# A nanobody against a TcpQ C-terminal domain

An arginine sits on a loop just beyond a helix of the target, offering a positive charge at the end of a long, partly nonpolar side chain. The site runs from there along the helix and over neighbouring strands and loops. The target is a toxin co-regulated pilus biosynthesis protein Q (TcpQ) C-terminal domain-containing protein from Oxalobacteraceae, possibly just one domain of it.

Target: MPPAPVKAAPPPLPTWEILPRDRSVRTALERWTASAGWQLSWELAVDYPVVARTSISGTFETAVEAVAQSLERAEVPVKAVMYRGNRVLRIVAKGSE

Starting nanobody: QVQLVESGGGLVQPGGSLRLSCAASGFTFSNYAMSWVRQAPGEGFEWVSSILPNGVTLDGDSAKGRFTTSRDDAKNTLYLQMSNLQPEDTGVYYCATSRIAPPYGEVDSWGQGTQVTVSS

Backbone model:
């Protein structure tokens, strides 16, 4: 196993990682959506750097909302809009919907 | 004025546990992401974890699997439950808040810190 060790316990929730090699939040979410079978629509004019490895435990939806909420007080506040029917995630400025 | 006061540090043996607390005042605690940051002797600062207003945590490598961050908005208190402590966990642990939580930005306000010493 060349990536991180597989956990043996039956975890109730998966782990979503943000990695320094993603370099930005947009790139991390592109990787998450690809692995979850979702499509990403990044509708912000700005992006956010990643400076540390981060783990979030939860569903895909919980992890995405955590990212959006962690940026809620940024200069351009972030909102995640999820369309479960066709599996599209939109990342928009808070207040644009 | 923002005040963050950490407590609960001390001396423990390897494998031991500690629970840190951070009493917060001077801002609307329930609206802010809160973080734990630590500094080992002679080292830079290391982000440990953050907890969002909705209770979801973002964990750094040091917290993964061993530390649990929680908050009690009614008491304006942030907690860090540490388990299986090792000598490399020795350092000063700071309660912090910021406009943008790590890993995306830097901490804006810090407490004075509480010393944790894990003696082998």
């Amino acid at each position: 196993m060349p990536p991180a060790p597989v956990k043996a316990a039956p975890p109730p929730l998966p782990t979503w990682e943000i990695l320094p090699r993603d370099r930005s939040v947009r790139t991390a979410l592109e990787r998450w959506t690809a692995s979850a079978g979702w499509q990403l629509s990044w509708e912000l004019a700005v992006d956010y750097p990643v400076v540390a490895r981060t783990s979030i435990s939860g569903t895909f939806e919980t992890a995405v909302e955590a990212v959006a909420q962690s940026l809620e007080r940024a200069e351009v506040p972030v909102k995640a809009v999820m369309y479960r029917g066709n599996r599209v995630l939109r990342i928009v400025a808070k207040g644009s919907e | 004025q923002v005040q963050l006061v950490e407590s609960g540090g001390g001396l423990v043996q390897p494998g031991g546990s500690l629970r840190l607390s951070c009493a917060a005042s001077g801002f609307t605690f329930s609206n802010y992401a809160m973080s734990w940051v630590r500094q080992a002797p002679g080292e830079g600062f290391e982000w440990v974890s953050s907890i969002l207003p909705n209770g979801v945590t973002l964990d750094g490598d040091s917290a993964k699997g061993r530390f649990t961050t929680s908050r009690d908005d009614a008491k304006n208190t942030l907690y860090l439950q540490m388990s299986n402590l090792q000598p490399e966990d020795t350092g000063v642990y700071y309660c912090a808040t910021s406009r943008i939580a790590p890993p995306y930005g830097e901490v804006d306000s810090w407490g004075q810190g509480t010393q944790v010493t894990v003696s082998s």

Numbering is sequential along each chain rather than by an antibody scheme. All structures are models, and all outcomes are predictions from scoring them, not measurements. Each design adds mutations to the incumbent, the best binder so far, and is compared with it.

## CDR2 and CDR3 along the helix and strands

The first design is N54S+I100V. Binder N54, in CDR2, hydrogen-bonds to and rests against target Q69, while I100, in CDR3, touches target A74. The pair is predicted to bind better and becomes the incumbent. S54 keeps the hydrogen bond and V100 keeps the A74 contact, though binder P103 leaves target A52. Smaller side chains may do these jobs with less crowding, but neither mutation can take the credit alone.

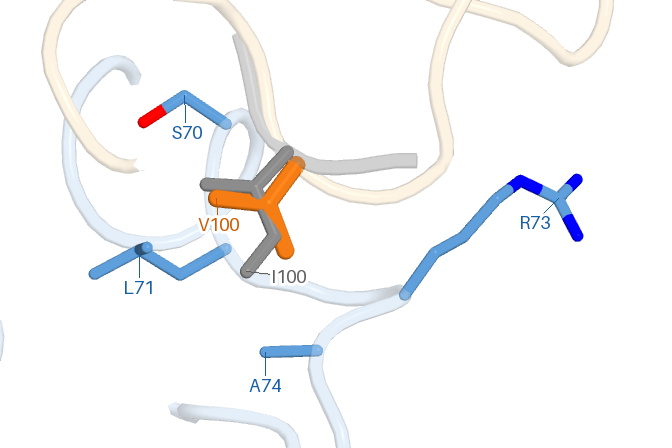
I100V near target S70, L71, R73 and A74, with the old side chain gray, the new one orange and target residues blue. Only one of the repeated predictions is pictured each time, with dashes for its possible hydrogen bonds; a bond that most other predictions lack is treated as absent in the text.

P53F replaces a CDR2 proline that leans on target Q69. It is predicted to bind far worse, and no reliable complex emerges. The phenyl ring may be too bulky, or the loop may need proline's rigidity.

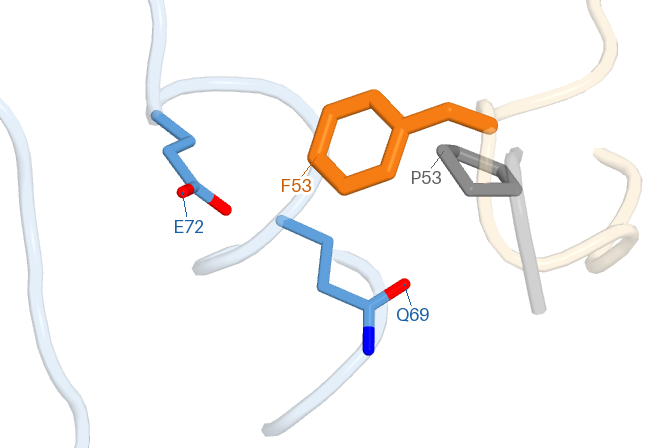
P53F beside target Q69 and E72.

In L58M+P103D, the CDR2 leucine lies against target T54 and I56, and the CDR3 proline grazes target P49, V50, V51 and T54. The design is far inferior by the score, and its placement is uncertain. A charge near nonpolar residues could be costly, as could a more flexible methionine; the effects cannot be separated.

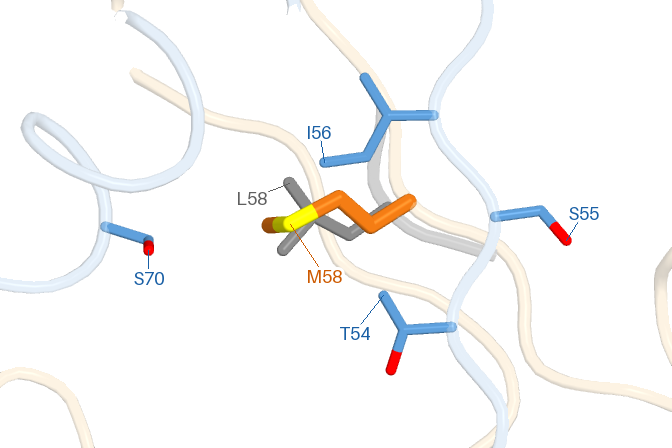
L58M, overlaid on the earlier design's pose, with target T54, S55, I56 and S70.

S54G removes the hydroxyl that bonds to target Q69. Predicted binding is weaker. Glycine makes no lasting contact, and binder Y32 and W47 lose their contacts with target R73 and A52, respectively. Serine may help hold the binder in register.

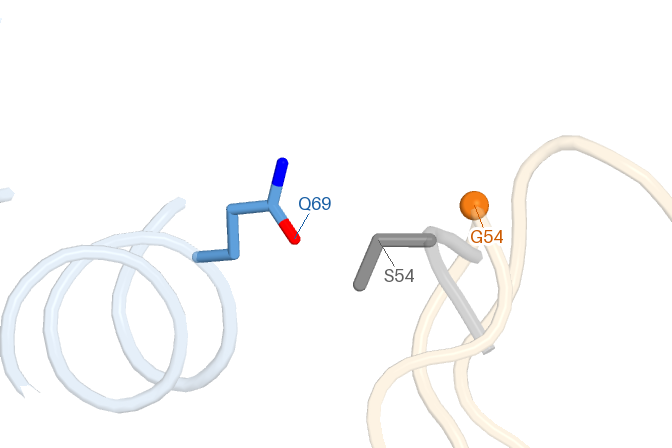
S54G near target Q69.

Y104H changes a CDR3 tyrosine nestled among target I18, V25, V50, S70 and L71, a mostly hydrophobic pocket. The score is about level, so the incumbent stays. Histidine touches L71 and hydrogen-bonds to S70, and that bond perhaps offsets the smaller ring's lost packing.

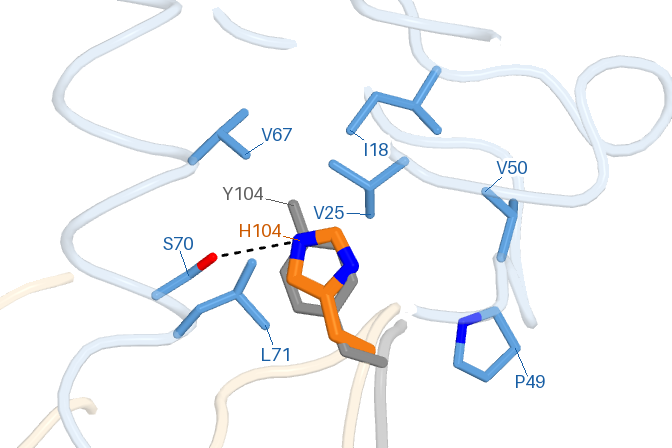
Y104H among target I18, V25, P49, V50, V67, S70 and L71.

V56Y+P103T alters a CDR2 valine that contacts target T62 and A66, along with the proline that brushes target P49 to V51 and T54. It is predicted to bind much more weakly, with no trustworthy binding geometry. Tyrosine may crowd the helix, or threonine may loosen CDR3.

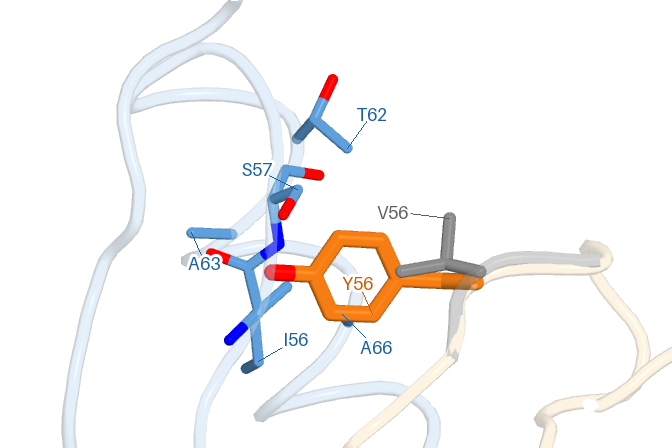
V56Y, overlaid on the earlier design's pose, with target I56, S57, T62, A63 and A66.

S54Y puts a large ring in place of the serine bonded to target Q69. This design is far inferior by the score and cannot be placed with confidence. Tyrosine also has a hydroxyl, but probably holds it too far out for this spot.

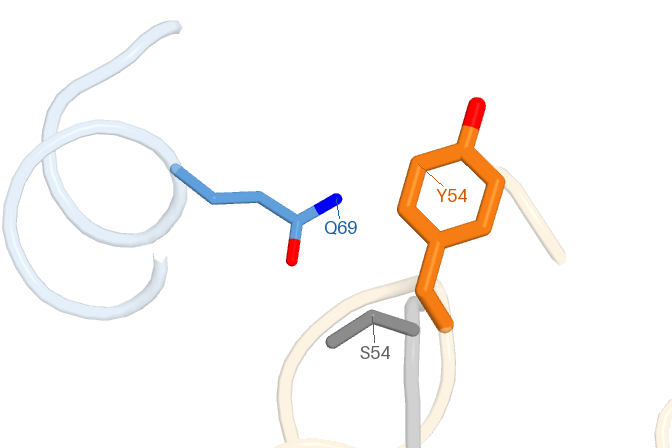
S54Y, overlaid on the earlier design's pose, near target Q69.

## Around target R73, Q69 and S55

R99K exchanges a CDR3 arginine that lies against target R73. It is predicted to bind worse. Lysine only skims R73, although binder P103 gains contacts with target V51 and A52. Since the charge is unchanged, arginine's flat guanidinium group probably matters; such groups can stack despite their like charges.

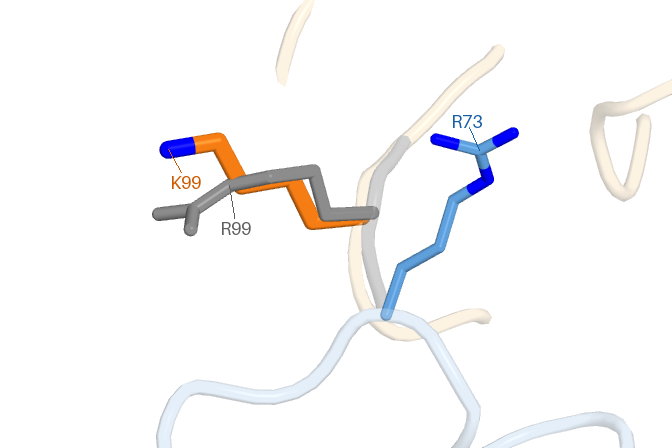
R99K beside target R73.

P53H returns to the proline resting on target Q69. The variant is inferior by the score. Histidine still touches Q69 and adds a backbone hydrogen bond with it, plus a hydrogen bond to target E72. These gains do not explain the result. As with phenylalanine, losing proline's backbone constraint may be the cost.

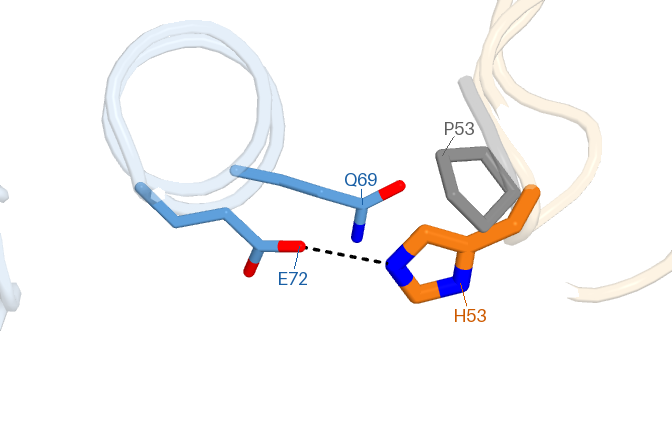
P53H with target Q69 and E72.

N31K+S54N changes a CDR1 asparagine that has a backbone hydrogen bond with target R73, and restores asparagine where serine bonds to target Q69. Together they are predicted to bind more weakly. K31 scarcely reaches R73, and N54 touches Q69 without a hydrogen bond. Binder R99 also leaves R73, while P103 gains target A52. Repulsion between lysine and R73 is plausible, but either mutation could be responsible.

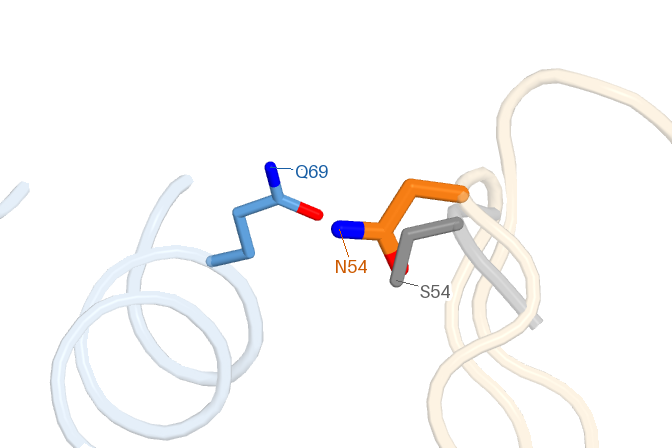
S54N beside target Q69.

D59Q affects a CDR2 residue whose backbone hydrogen-bonds to the backbone of target S55, on a strand. The prediction is worse binding. That bond survives, so the contacts offer no explanation; aspartate's charge or shorter length may matter indirectly.

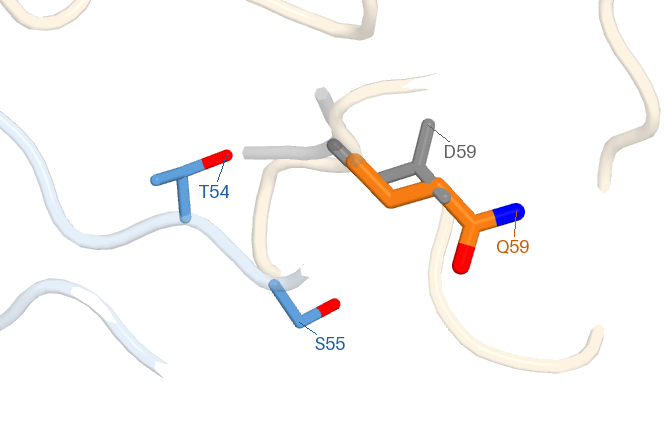
D59Q next to target T54 and S55.

Y32E replaces a CDR1 tyrosine that rests against target R73. It is predicted to bind more tightly and becomes the incumbent, joining S54 and V100. Glutamate forms a salt bridge with R73. Pairing with the arginine's charge appears to be worth more than laying a ring against it.

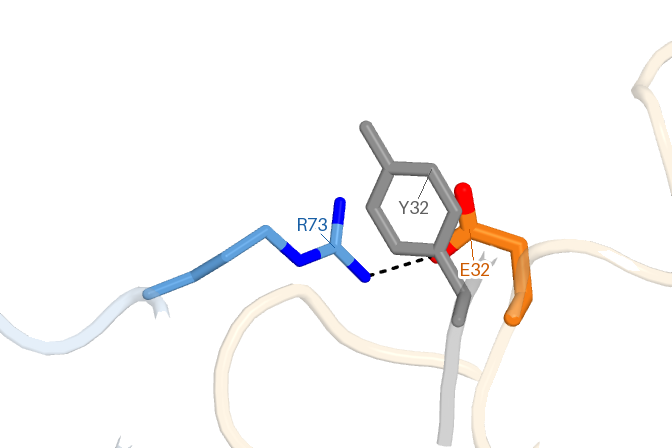
Y32E beside target R73.

## CDR3 and the surface beneath it

V100F enlarges the residue touching target A74. Predicted binding is far worse, and the model finds no dependable pose. There is probably too little room for a ring beside this loop.

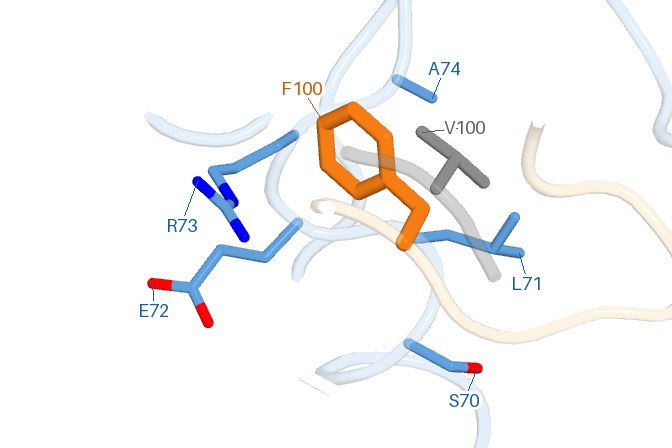
V100F, overlaid on the earlier design's pose, with target S70, L71, E72, R73 and A74.

R99N+Y104S shortens two CDR3 side chains. In this incumbent, R99 lies against target R73 and hydrogen-bonds to its backbone, while Y104 contacts target V25, V50, S70 and L71. The design is far inferior by the score. The binder shifts, N99 and S104 merely graze target S70 and V51, respectively, and binder V100 and P103 come away from target A74 and T54. Both replacements seem too short, though their shares of the loss are unknown.

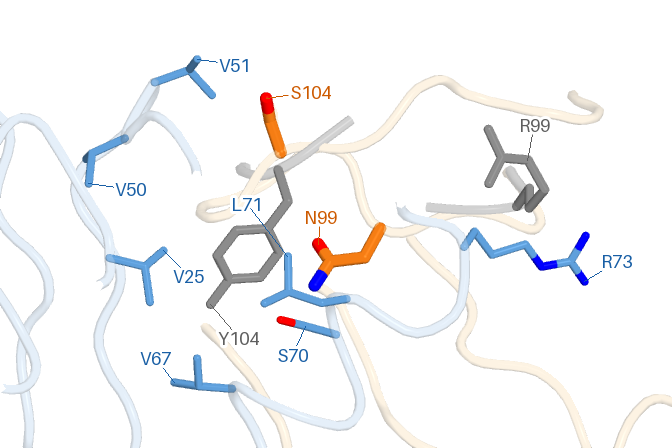
R99N+Y104S with target V25, V50, V51, V67, S70, L71 and R73.

R99W changes the same arginine alone, with its packing and hydrogen bond at target R73. It is predicted to bind far more weakly, with no convincing complex. Tryptophan is flat too, so flatness seems insufficient without arginine's flexible reach and hydrogen-bond donors.

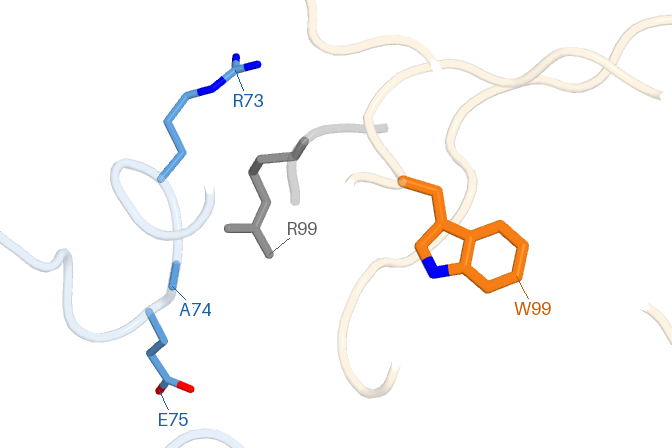
R99W, overlaid on the earlier design's pose, near target R73, A74 and E75.

P103I replaces the proline, which now sits against target T54. It is predicted to bind worse. Isoleucine reaches target V25, Y48 and L71, and the binder moves, gaining a salt bridge from its D108 to target R73. Meanwhile binder W47 loses target A52, V100 loses A74, and Y104 loses V25. Isoleucine may compete for the pocket that Y104 occupies.

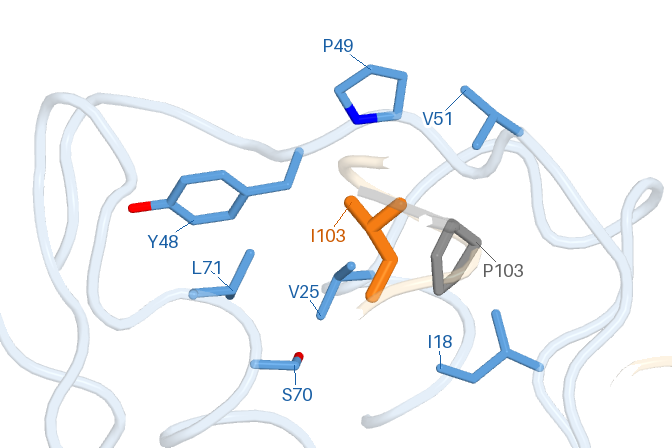
P103I among target I18, V25, Y48, P49, V51, S70 and L71.

Y104N swaps the ring contacting target V25, V50, S70 and L71 for a small amide. The result is far inferior by the score. Asparagine only brushes target Y48, P49, V51 and L71. Binder A101 and P103 gain backbone hydrogen bonds to target S70 and V51, and P103 trades target T54 for I18, while R99 loses its hydrogen bond. The new bonds apparently cannot make up for an underfilled pocket.

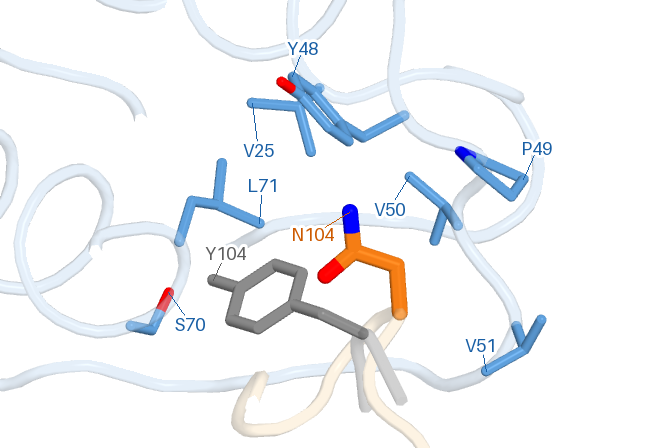
Y104N with target V25, Y48, P49, V50, V51, S70 and L71.

Y104F removes only the hydroxyl from the tyrosine lying among target V25, V50, S70 and L71. It is predicted to bind far better and becomes the incumbent. Phenylalanine keeps those contacts and adds target I18 and V67, although binder R99 loses its hydrogen bond to R73. The pocket probably favors a ring that can settle in without burying a polar group. That fits histidine merely matching tyrosine, and asparagine falling far short.

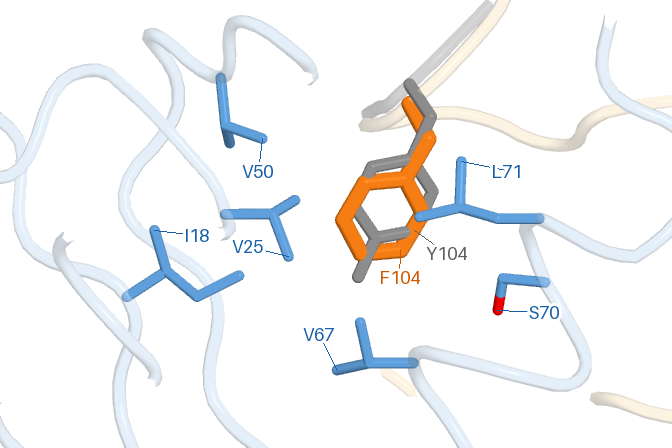
Y104F among target I18, V25, V50, V67, S70 and L71.

D59H+P103T changes the aspartate paired by its backbone with target S55, and the proline now touching target V50 and T54. Predicted binding is much weaker. H59 keeps the backbone bond, and T103 keeps T54 and adds a backbone bond to target V51. However, binder F104 loses target V50 and V67, and W47 loses A52. Proline may help seat the neighbouring ring, but the change at 59 could also contribute.

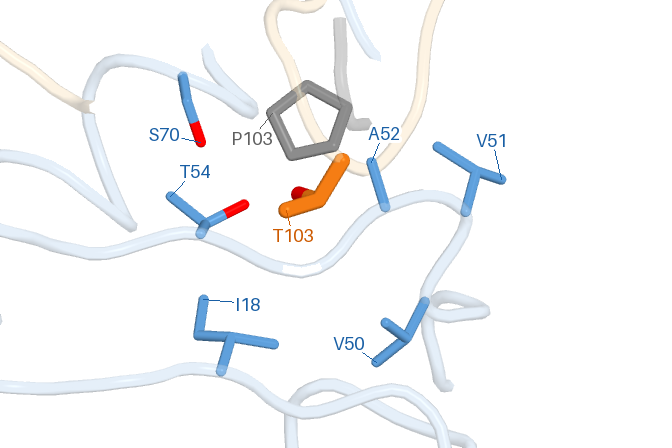
P103T with target I18, V50, V51, A52, T54 and S70.

## The whole interface

The best design overall carries Y32E+N54S+I100V+Y104F. It is predicted to bind far better than the starting nanobody, and its interface is modelled with confidence.

Final nanobody: QVQLVESGGGLVQPGGSLRLSCAASGFTFSNEAMSWVRQAPGEGFEWVSSILPSGVTLDGDSAKGRFTTSRDDAKNTLYLQMSNLQPEDTGVYYCATSRVAPPFGEVDSWGQGTQVTVSS

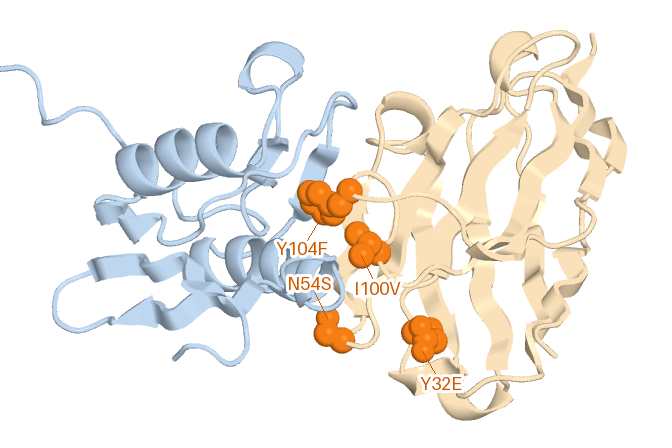
The final complex, with the target pale blue, the binder pale orange and side chains that differ from the start as orange spheres.

The predictions favor a nonpolar aromatic ring at binder position 104, filling the pocket of target I18, V25, V50, V67, S70 and L71. Around target R73 they favor glutamate at binder 32 and arginine at 99, with a modest aliphatic side chain at 100 against target A74. Near target Q69, serine is preferred at binder 54, although it has no steady contact in the final model.

Other contacts persist without having been tested singly. Binder L52 and V56 lie on the helix, W47 and L58 cover target A52, T54 and I56, and D61 and K64 form salt bridges with target R53 and E17. Binder 59 pairs with target S55 through its backbone, yet still scores best as aspartate.

The predictions argue against bulky rings at binder 53, 54, 99 and 100, small polar side chains at 104, and replacing the prolines at 53 and 103, even when the replacement makes new contacts.